Designing a nanobody against a NIPSNAP family protein

The surface covered by the nanobody was a helical face of a NIPSNAP family containing protein from Actinomycetes, together with an adjoining loop and the nearby strands. All structures and outcomes described here were computational predictions, untested by experiment. Residues are numbered sequentially along each chain, not by an antibody convention.

Target sequence: MLYEVREYMVIPGRLSTVIELFNEVTLGLFAKHEMDLVHIGRTWIGQESLNELVYTMRFNDLAEMESKWTAFLQDPEWIAAITAKEADGPLYQSIRRRLLDPGPFDVKAG

Starting nanobody: QVQLVESGGGLVRPGGSLRLSCAASGSLSDLLFVGWYRQAPGKQRELVARITSNGGTYYADSVKGRFTISRDNAKNAVYLQMNSLKPEDTAVYYCNARGPDGDGAGYWGQGTQVTVSS

Predicted structure:
């Protein structure tokens, strides 16, 4: 099991368009491709406040992660949506990724 | 890392044609999509055309029917054939590509000037 954290730093003025893309298309495609979204949020307080979104995906292993991302990124519905949203310019300045293995941490449910 | 180098820009009369080329330093088949943006003075950069790794294409309404995007994997290049050029097509044209992870900042060329004028 591993977790992938993605941090999308958005071009100023484009965050609402990115949120639309996720709500209208991306989240549904995560479900379609059986991609396990752990959490998603907009950075509220911090250096990239209100200009960044962050989410975490869970995968069984690296092979599953590669296979599911490949299928997602080649999905015509996603390609059409991102292309339409980028008609007036690109959306992202940068995207950072971290892969976290399940650590030795004993996090107990509440 | 992928480098993109554009060529083929220049000065042309209205009604003329130009062919832009975008050569990549890495394999084009590894890129999610490749396309062209343009930016006229004082205007926002706009997506003109995009081609995916499986050959799907997108065109802005303003160029549809006049411009054709294509790729040649053997030459590792993407082309924009621009026919029936109008003064409104005057802009700097940028090649842009999205990497295999789909979500990065992408790769940009330096741009090539296209000027349509009498």
């Amino acid at each position: 099991m591993l977790y992938e954290v993605r941090e999308y730093m958005v071009i100023p003025g484009r965050l609402s368009t990115v949120i639309e893309l996720f709500n209208e298309v991306t989240l549904g495609l995560f479900a379609k491709h059986e991609m396990d979204l752990v959490h998603i949020g907009r950075t509220w307080i911090g250096q990239e406040s209100l200009n960044e979104l962050v989410y975490t995906m869970r995968f069984n292993d690296l092979a599953e992660m590669e296979s599911k991302w490949t299928a997602f990124l080649q999905d015509p519905e996603w390609i059409a949506a991102i292309t339409a949203k980028e008609a007036d310019g690109p959306l992202y300045q940068s995207i950072r990724r971290r892969l976290l293995d399940p650590g030795p941490f004993d996090v107990k449910a509440g | 890392q992928v480098q993109l180098v554009e060529s083929g820009g220049g000065l042309v009369r209205p009604g003329g044609s130009l062919r832009l080329s975008c050569a990549a330093s890495g394999s084009l088949s590894d890129l999610l999509f490749v396309g062209w943006y343009r930016q006229a003075p004082g205007k926002q950069r706009e997506l003109v055309a995009r081609i995916t790794s499986n050959g799907g294409t997108y065109y802005a309404d303003s160029v549809k029917g006049r411009f054709t995007i294509s790729r040649d994997n053997a030459k590792n290049a993407v082309y924009l054939q621009m026919n029936s050029l109008k003064p409104e097509d005057t802009a700097v044209y940028y090649c842009n590509a999205r990497g295999p992870d789909g979500d990065g900042a992408g790769y940009w060329g330096q741009g090539t000037q296209v000027t349509v004028s009498s």

At the start, binder Leu32, Thr52 and Tyr58 rested on the target's helical residues Leu73, Trp78, Ile79 and Thr83. Binder Arg50 and Arg98 both formed salt bridges with target Glu86, while framework residues met the target from Glu86 to Pro90.

The first trial, R50K+P100G+D103L, scored below the starting design. In the binder's CDR2, Lys50 kept arginine's hydrogen bond to target Thr83 but lost the packing there and the salt bridge to Glu86. The two new CDR3 residues only grazed the target, so they probably offered little compensation.

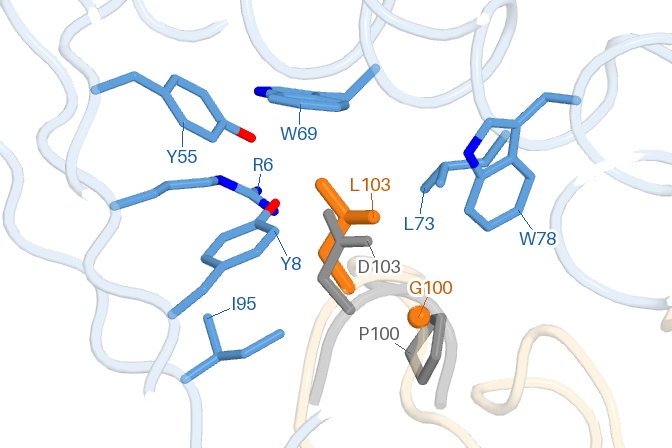
Binder mutations D103L and P100G near target Arg6, Leu73 and Ile95, with old side chains in gray, new ones in orange and target residues in blue. Throughout, dashed lines are the polar contacts of just the one model drawn; the discussion ignores those that don't recur across predictions.

Trial 2, R98Y+D101R+G106Y, scored above the starting design and became the best design so far. The pose shifted, and all three CDR3 positions made new contacts. Tyr98 exchanged the salt bridge with target Glu86 for a hydrogen bond and packed on Trp78. Binder Arg101 paired with target Glu66, which the negatively charged aspartate could not have done. Binder Tyr106, replacing a glycine with no steady contact, lay on target Tyr92, Ser94 and Ile95 and hydrogen-bonded to the Tyr92 backbone. Tyrosine suits such mixed surfaces because it combines a broad ring with a polar tip, although the gain belonged to the three mutations together.

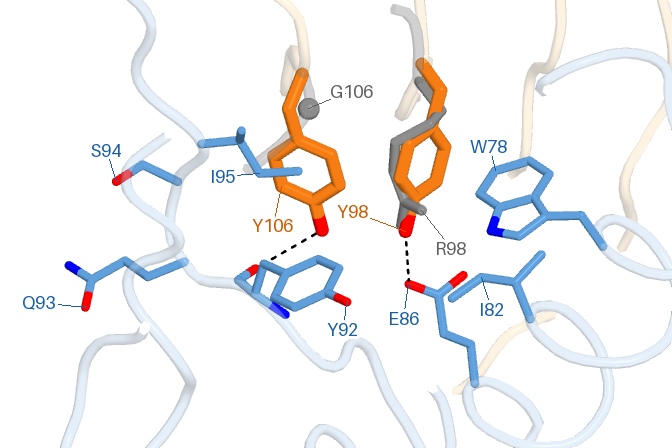
R98Y and G106Y among target Trp78, Glu86, Tyr92 and Ile95, with the old binder laid onto the new pose.

F33Y+T52K+G102L, in trial 3, scored far below the best design so far. No reliable pose emerged. Binder Phe33 and Thr52 had both packed on target Ile79, a nonpolar spot that may have accommodated an added hydroxyl or charge poorly. Leucine may also have constrained the loop where binder Gly102 had bonded through its backbone to target Arg97.

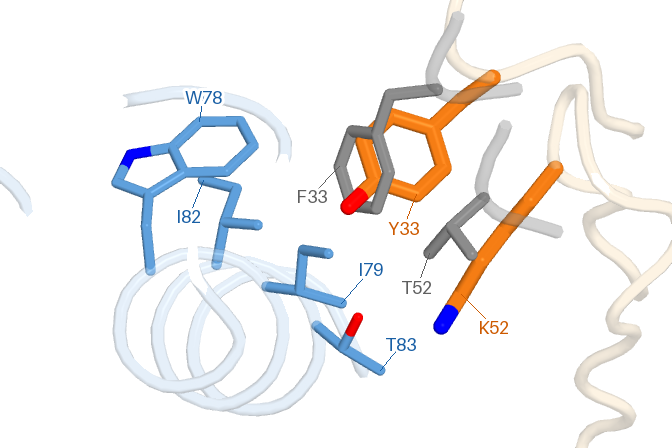
F33Y and T52K beside target Trp78, Ile79 and Ile82.

Trial 4 tested P100L alone, and it scored far below the best design so far. Binder Pro100 had packed on target Trp69, Thr70 and Leu73, whereas leucine merely brushed Leu73. Binder Arg101 also lost target Glu66, and binder Ser53 lost Gln74. In this sequence, the rigid proline seems to have helped position CDR3.

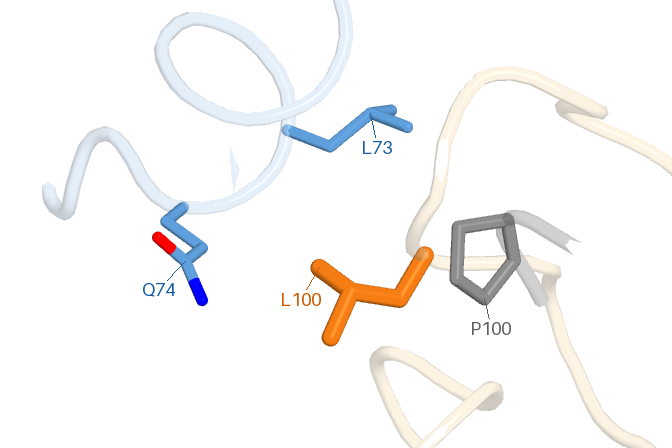
P100L near target Leu73 and Gln74, with the old binder laid onto the new pose.

With T52V+D103Q+A105T, trial 5 also scored far below the best design so far. Binder Val52 still packed on target Ile79, and Gln103 gained contacts with target Arg6 and Arg97, while Thr105 hardly reached the target. Elsewhere, hydrogen bonds from binder Ser53 to target Gln74 and from binder Tyr98 to Glu86 disappeared, as did the packing of Pro100 on target Trp69. These indirect losses may have outweighed the local gains.

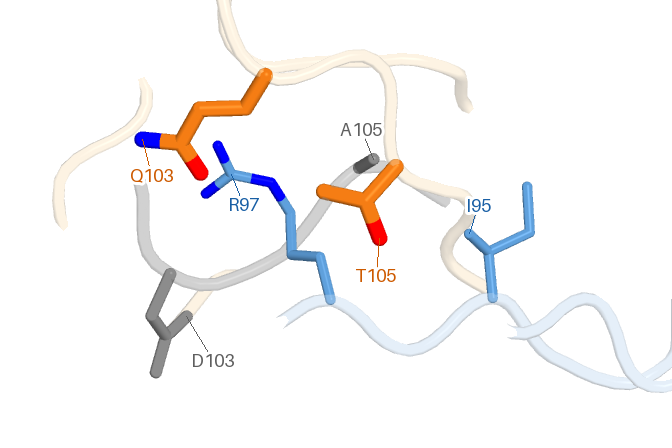
D103Q and A105T near target Ile95 and Arg97, with the old binder laid onto the new pose.

In trial 6, R50F+S53Q+G104S scored far below the best design so far. The model could not place this variant with confidence. Phenylalanine could supply neither of binder Arg50's polar links to target Thr83 and Glu86, and a longer residue at 53 may have disturbed the bond to target Gln74. Binder position 104 had made little contact beforehand.

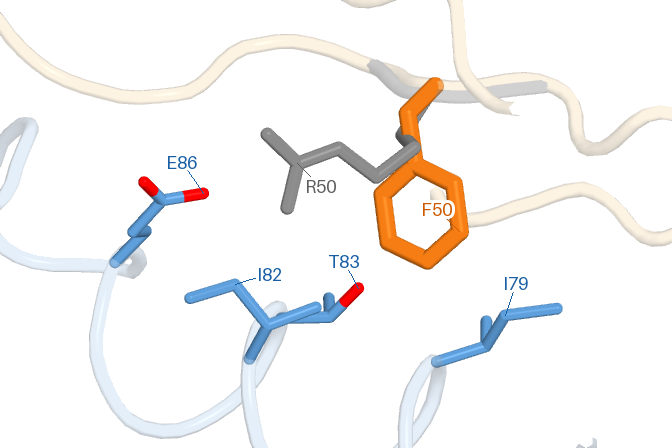
R50F beside target Thr83 and Glu86, with the variant laid onto the earlier design's pose.

The single mutation F33V, in trial 7, scored above the best design so far and was carried forward. In CDR1, the phenylalanine had packed on target Trp78, Ile79 and Ile82, while valine touched the helices only lightly. However, binder Tyr98 now packed on target Ile82 and Glu86, and binder Trp108 hydrogen-bonded to the backbone of target Gln93. The smaller side chain probably left room for Tyr98 to settle, so one residue gave up contacts to the benefit of its neighbors.

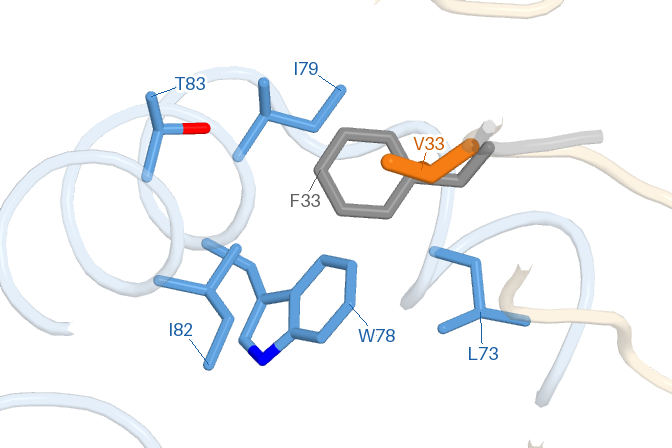
F33V facing target Leu73, Trp78, Ile79 and Ile82.

R50N+P100M+G104W scored far below the best design so far in trial 8. Binder Met100 reached target Glu66 and Arg97, and Trp104 covered target Ser94 through Arg96. But the short, neutral Asn50 lost arginine's bonds to target Thr83 and Glu86, and framework contacts with target Glu86, Ala87 and Gly89 vanished. Extra coverage on one side apparently did not repay the losses on the other.

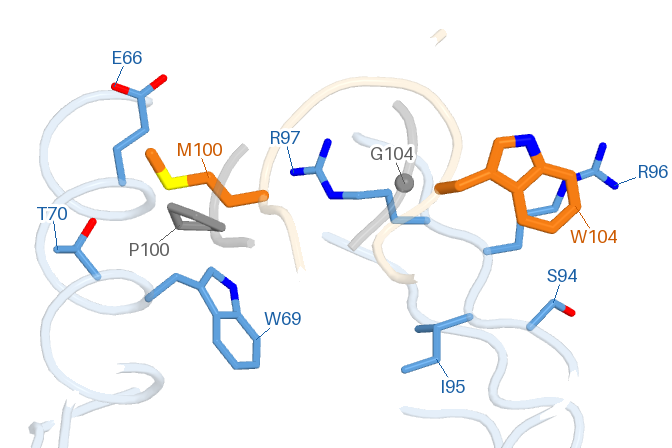
P100M and G104W near target Glu66, Trp69 and the stretch from Ser94 to Arg97.

Trial 9 introduced L32I+Y98L+Y106W and scored far below the best design so far. Binder Ile32 kept target Leu73 but lost Thr70. Binder Leu98 still reached target Trp78, yet had no hydroxyl for Glu86. The bulkier Trp106 left the target strand, giving up the bond to the Tyr92 backbone. Both tyrosine sites seemed to require more than a hydrophobic side chain.

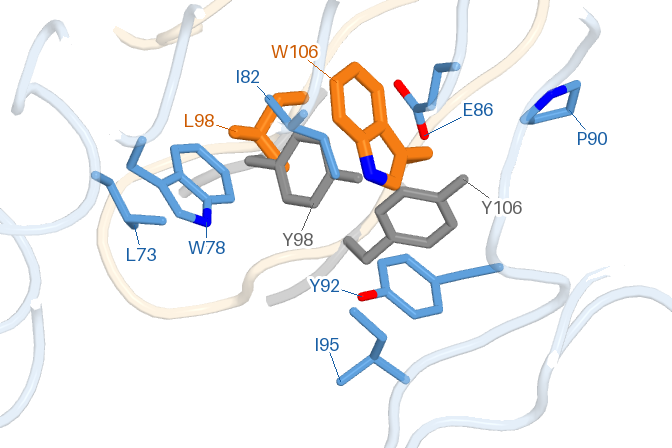
Y98L and Y106W among target Trp78, Glu86, Tyr92 and Ile95.

For S53N+P100V+G104P, in trial 10, the score was about level with the best design so far, which was retained. Binder Asn53 lost the hydrogen bond to target Gln74, Val100 packed on Glu66 instead of Trp69 and Leu73, and Pro104 grazed Ile95. New packing elsewhere, including binder Tyr98 on target Ile95, may have balanced the losses.

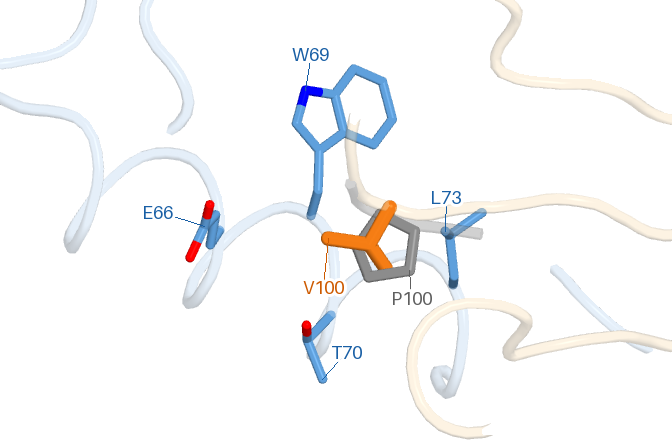
P100V near target Glu66, Trp69 and Leu73.

Trial 11, Y98S+G99N+G102M, scored far below the best design so far. It yielded no dependable pose. Serine retained a hydroxyl at binder position 98 but lacked the ring that had covered target Trp78 and Ile82. Replacing two glycines may also have restricted the shapes available to CDR3.

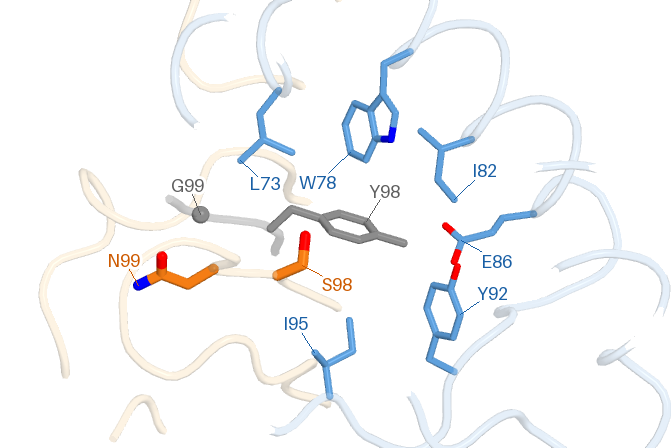
Y98S and G99N near target Leu73, Trp78, Ile82 and Glu86.

Y98T+R101W+Y106W likewise scored far below the best design so far in trial 12. Its placement was uncertain, so the new contacts could not be read. The mutations removed both binder tyrosines that had been bonded to target Glu86 and Tyr92, along with the positive charge beside target Glu66, and any of these could have mattered.

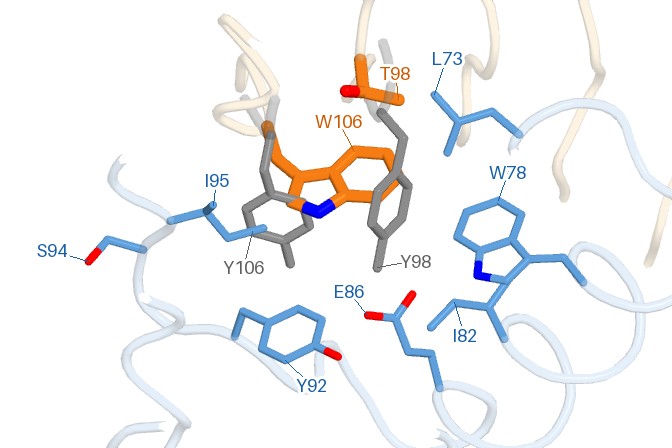
Y106W and Y98T near target Trp78, Glu86, Tyr92 and Ile95.

In trial 13, V33F+Y98W+R101G scored far below the best design so far. Binder Phe33 and Trp98 both packed on target Trp78 and Ile82, but position 98 no longer bonded to Glu86. Binder Gly101 lost target Glu66, and Pro100 came away from Trp69 and Leu73. Two large rings may have crowded one patch, consistent with the earlier benefit of valine at 33.

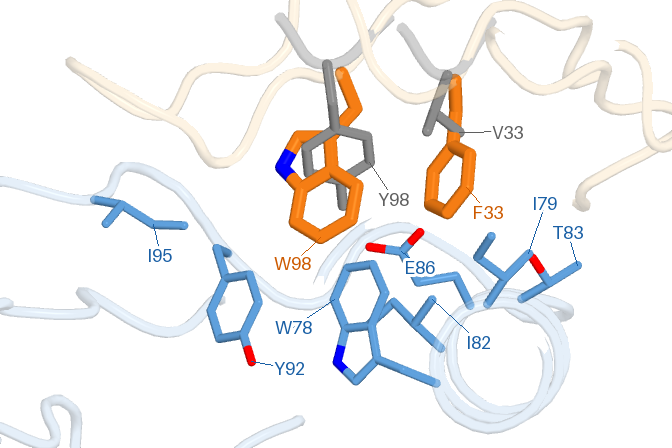
Y98W and V33F against target Trp78, Ile79, Ile82 and Tyr92, with the old binder laid onto the new pose.

Trial 14, L32F+P100L+G104S, scored above the best design so far and took its place. Binder Phe32 extended leucine's packing on target Thr70 and Leu73 to Gln74. Binder Leu100 held target Trp69 and Leu73 and added a backbone hydrogen bond to Arg97. Ser104 bonded to the backbone of target Ile95, and binder Asp103 paired backbone to backbone with Arg97, lining CDR3 up along the strand. P100L had been harmful alone, so its effect evidently depended on its surroundings, which now included Phe32, Val33 and Ser104.

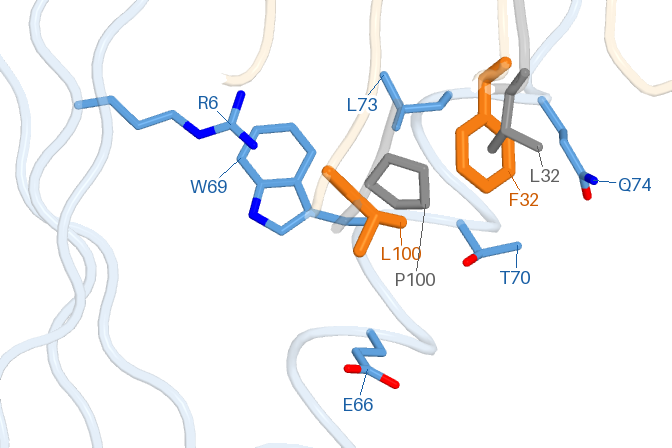
P100L and L32F near target Trp69, Thr70, Leu73 and Gln74.

Y98F+L100F+A105T, tested in trial 15, scored below the best design so far. Binder Phe100 added packing on target Glu66, and Thr105 kept the backbone pairing with Ile95 while its packing moved to Arg97. Binder Phe98 preserved most of tyrosine's contacts but lost target Glu86. The missing hydroxyl was a plausible cause, even though binder Tyr37 picked up a bond to that glutamate.

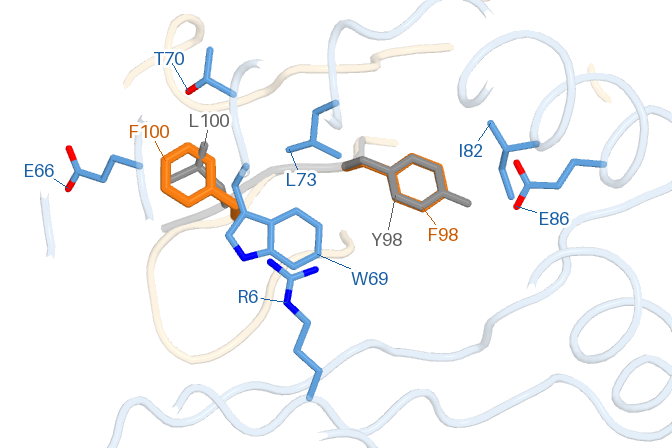
Y98F and L100F near target Glu66, Trp69, Ile82 and Glu86.

In trial 16, Y98F+L100Q+R101P scored below the best design so far. Again binder Phe98 lost target Glu86 and Tyr37 bonded to it instead. The polar Gln100 gave up target Leu73, and Pro101 abolished the salt bridge to Glu66. The recurrence suggested a role for the tyrosine hydroxyl, although Y98F was never tested alone.

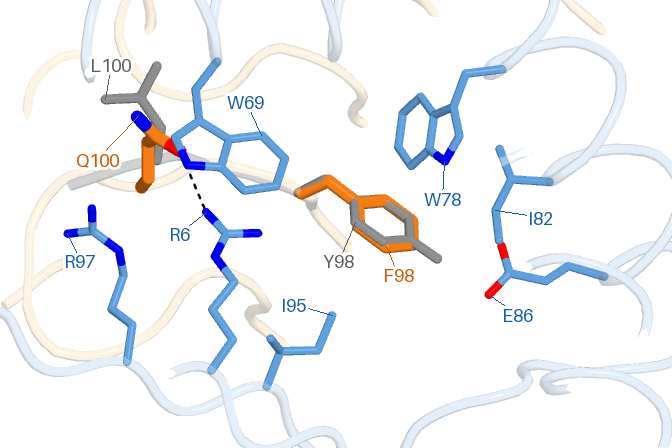
Y98F and L100Q near target Trp69, Trp78, Glu86 and Arg97.

The best design overall came from trial 14 and carried L32F+F33V+R98Y+P100L+D101R+G104S+G106Y. It scored far above the start, with a confidently predicted interface.

Final nanobody: QVQLVESGGGLVRPGGSLRLSCAASGSLSDLFVVGWYRQAPGKQRELVARITSNGGTYYADSVKGRFTISRDNAKNAVYLQMNSLKPEDTAVYYCNAYGLRGDSAYYWGQGTQVTVSS

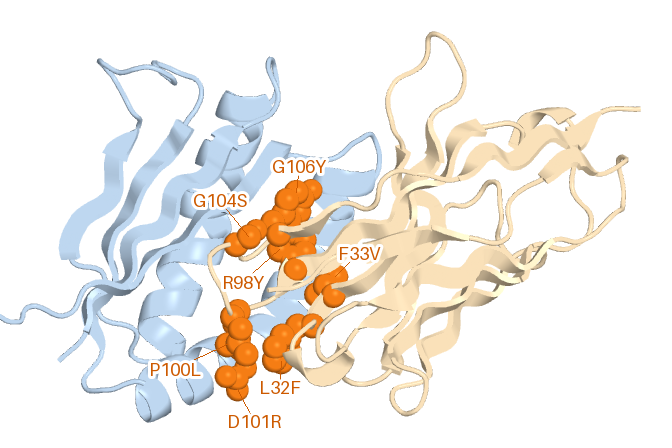
The final complex, with the target in pale blue, the binder in pale orange and side chains that differ from the start as orange spheres.

For this target, the predictions favored a binder that covered the helices and ran CDR3 along the neighboring strand. Binder Tyr98 was central, with its ring against target Trp78, Ile82, Tyr92 and Ile95 and its hydroxyl at Glu86. Binder Arg50 supplied a long, charged side chain for target Thr83 and Glu86, and Arg101 matched Glu66. Tyr106 lay on the strand, supported by backbone bonds from binder residues 102 to 105 and by a small polar side chain at 104. The target patch around Leu73 suited hydrophobic residues at binder positions 32 and 100, with the smaller valine at 33.

The predictions disfavored a large ring at binder position 33, leucine at 100 without supporting changes, and every combination that replaced Arg50, Tyr98, Tyr106 or Gly102. Because most mutations were tested in groups, these preferences applied more securely to the combinations than to any one residue.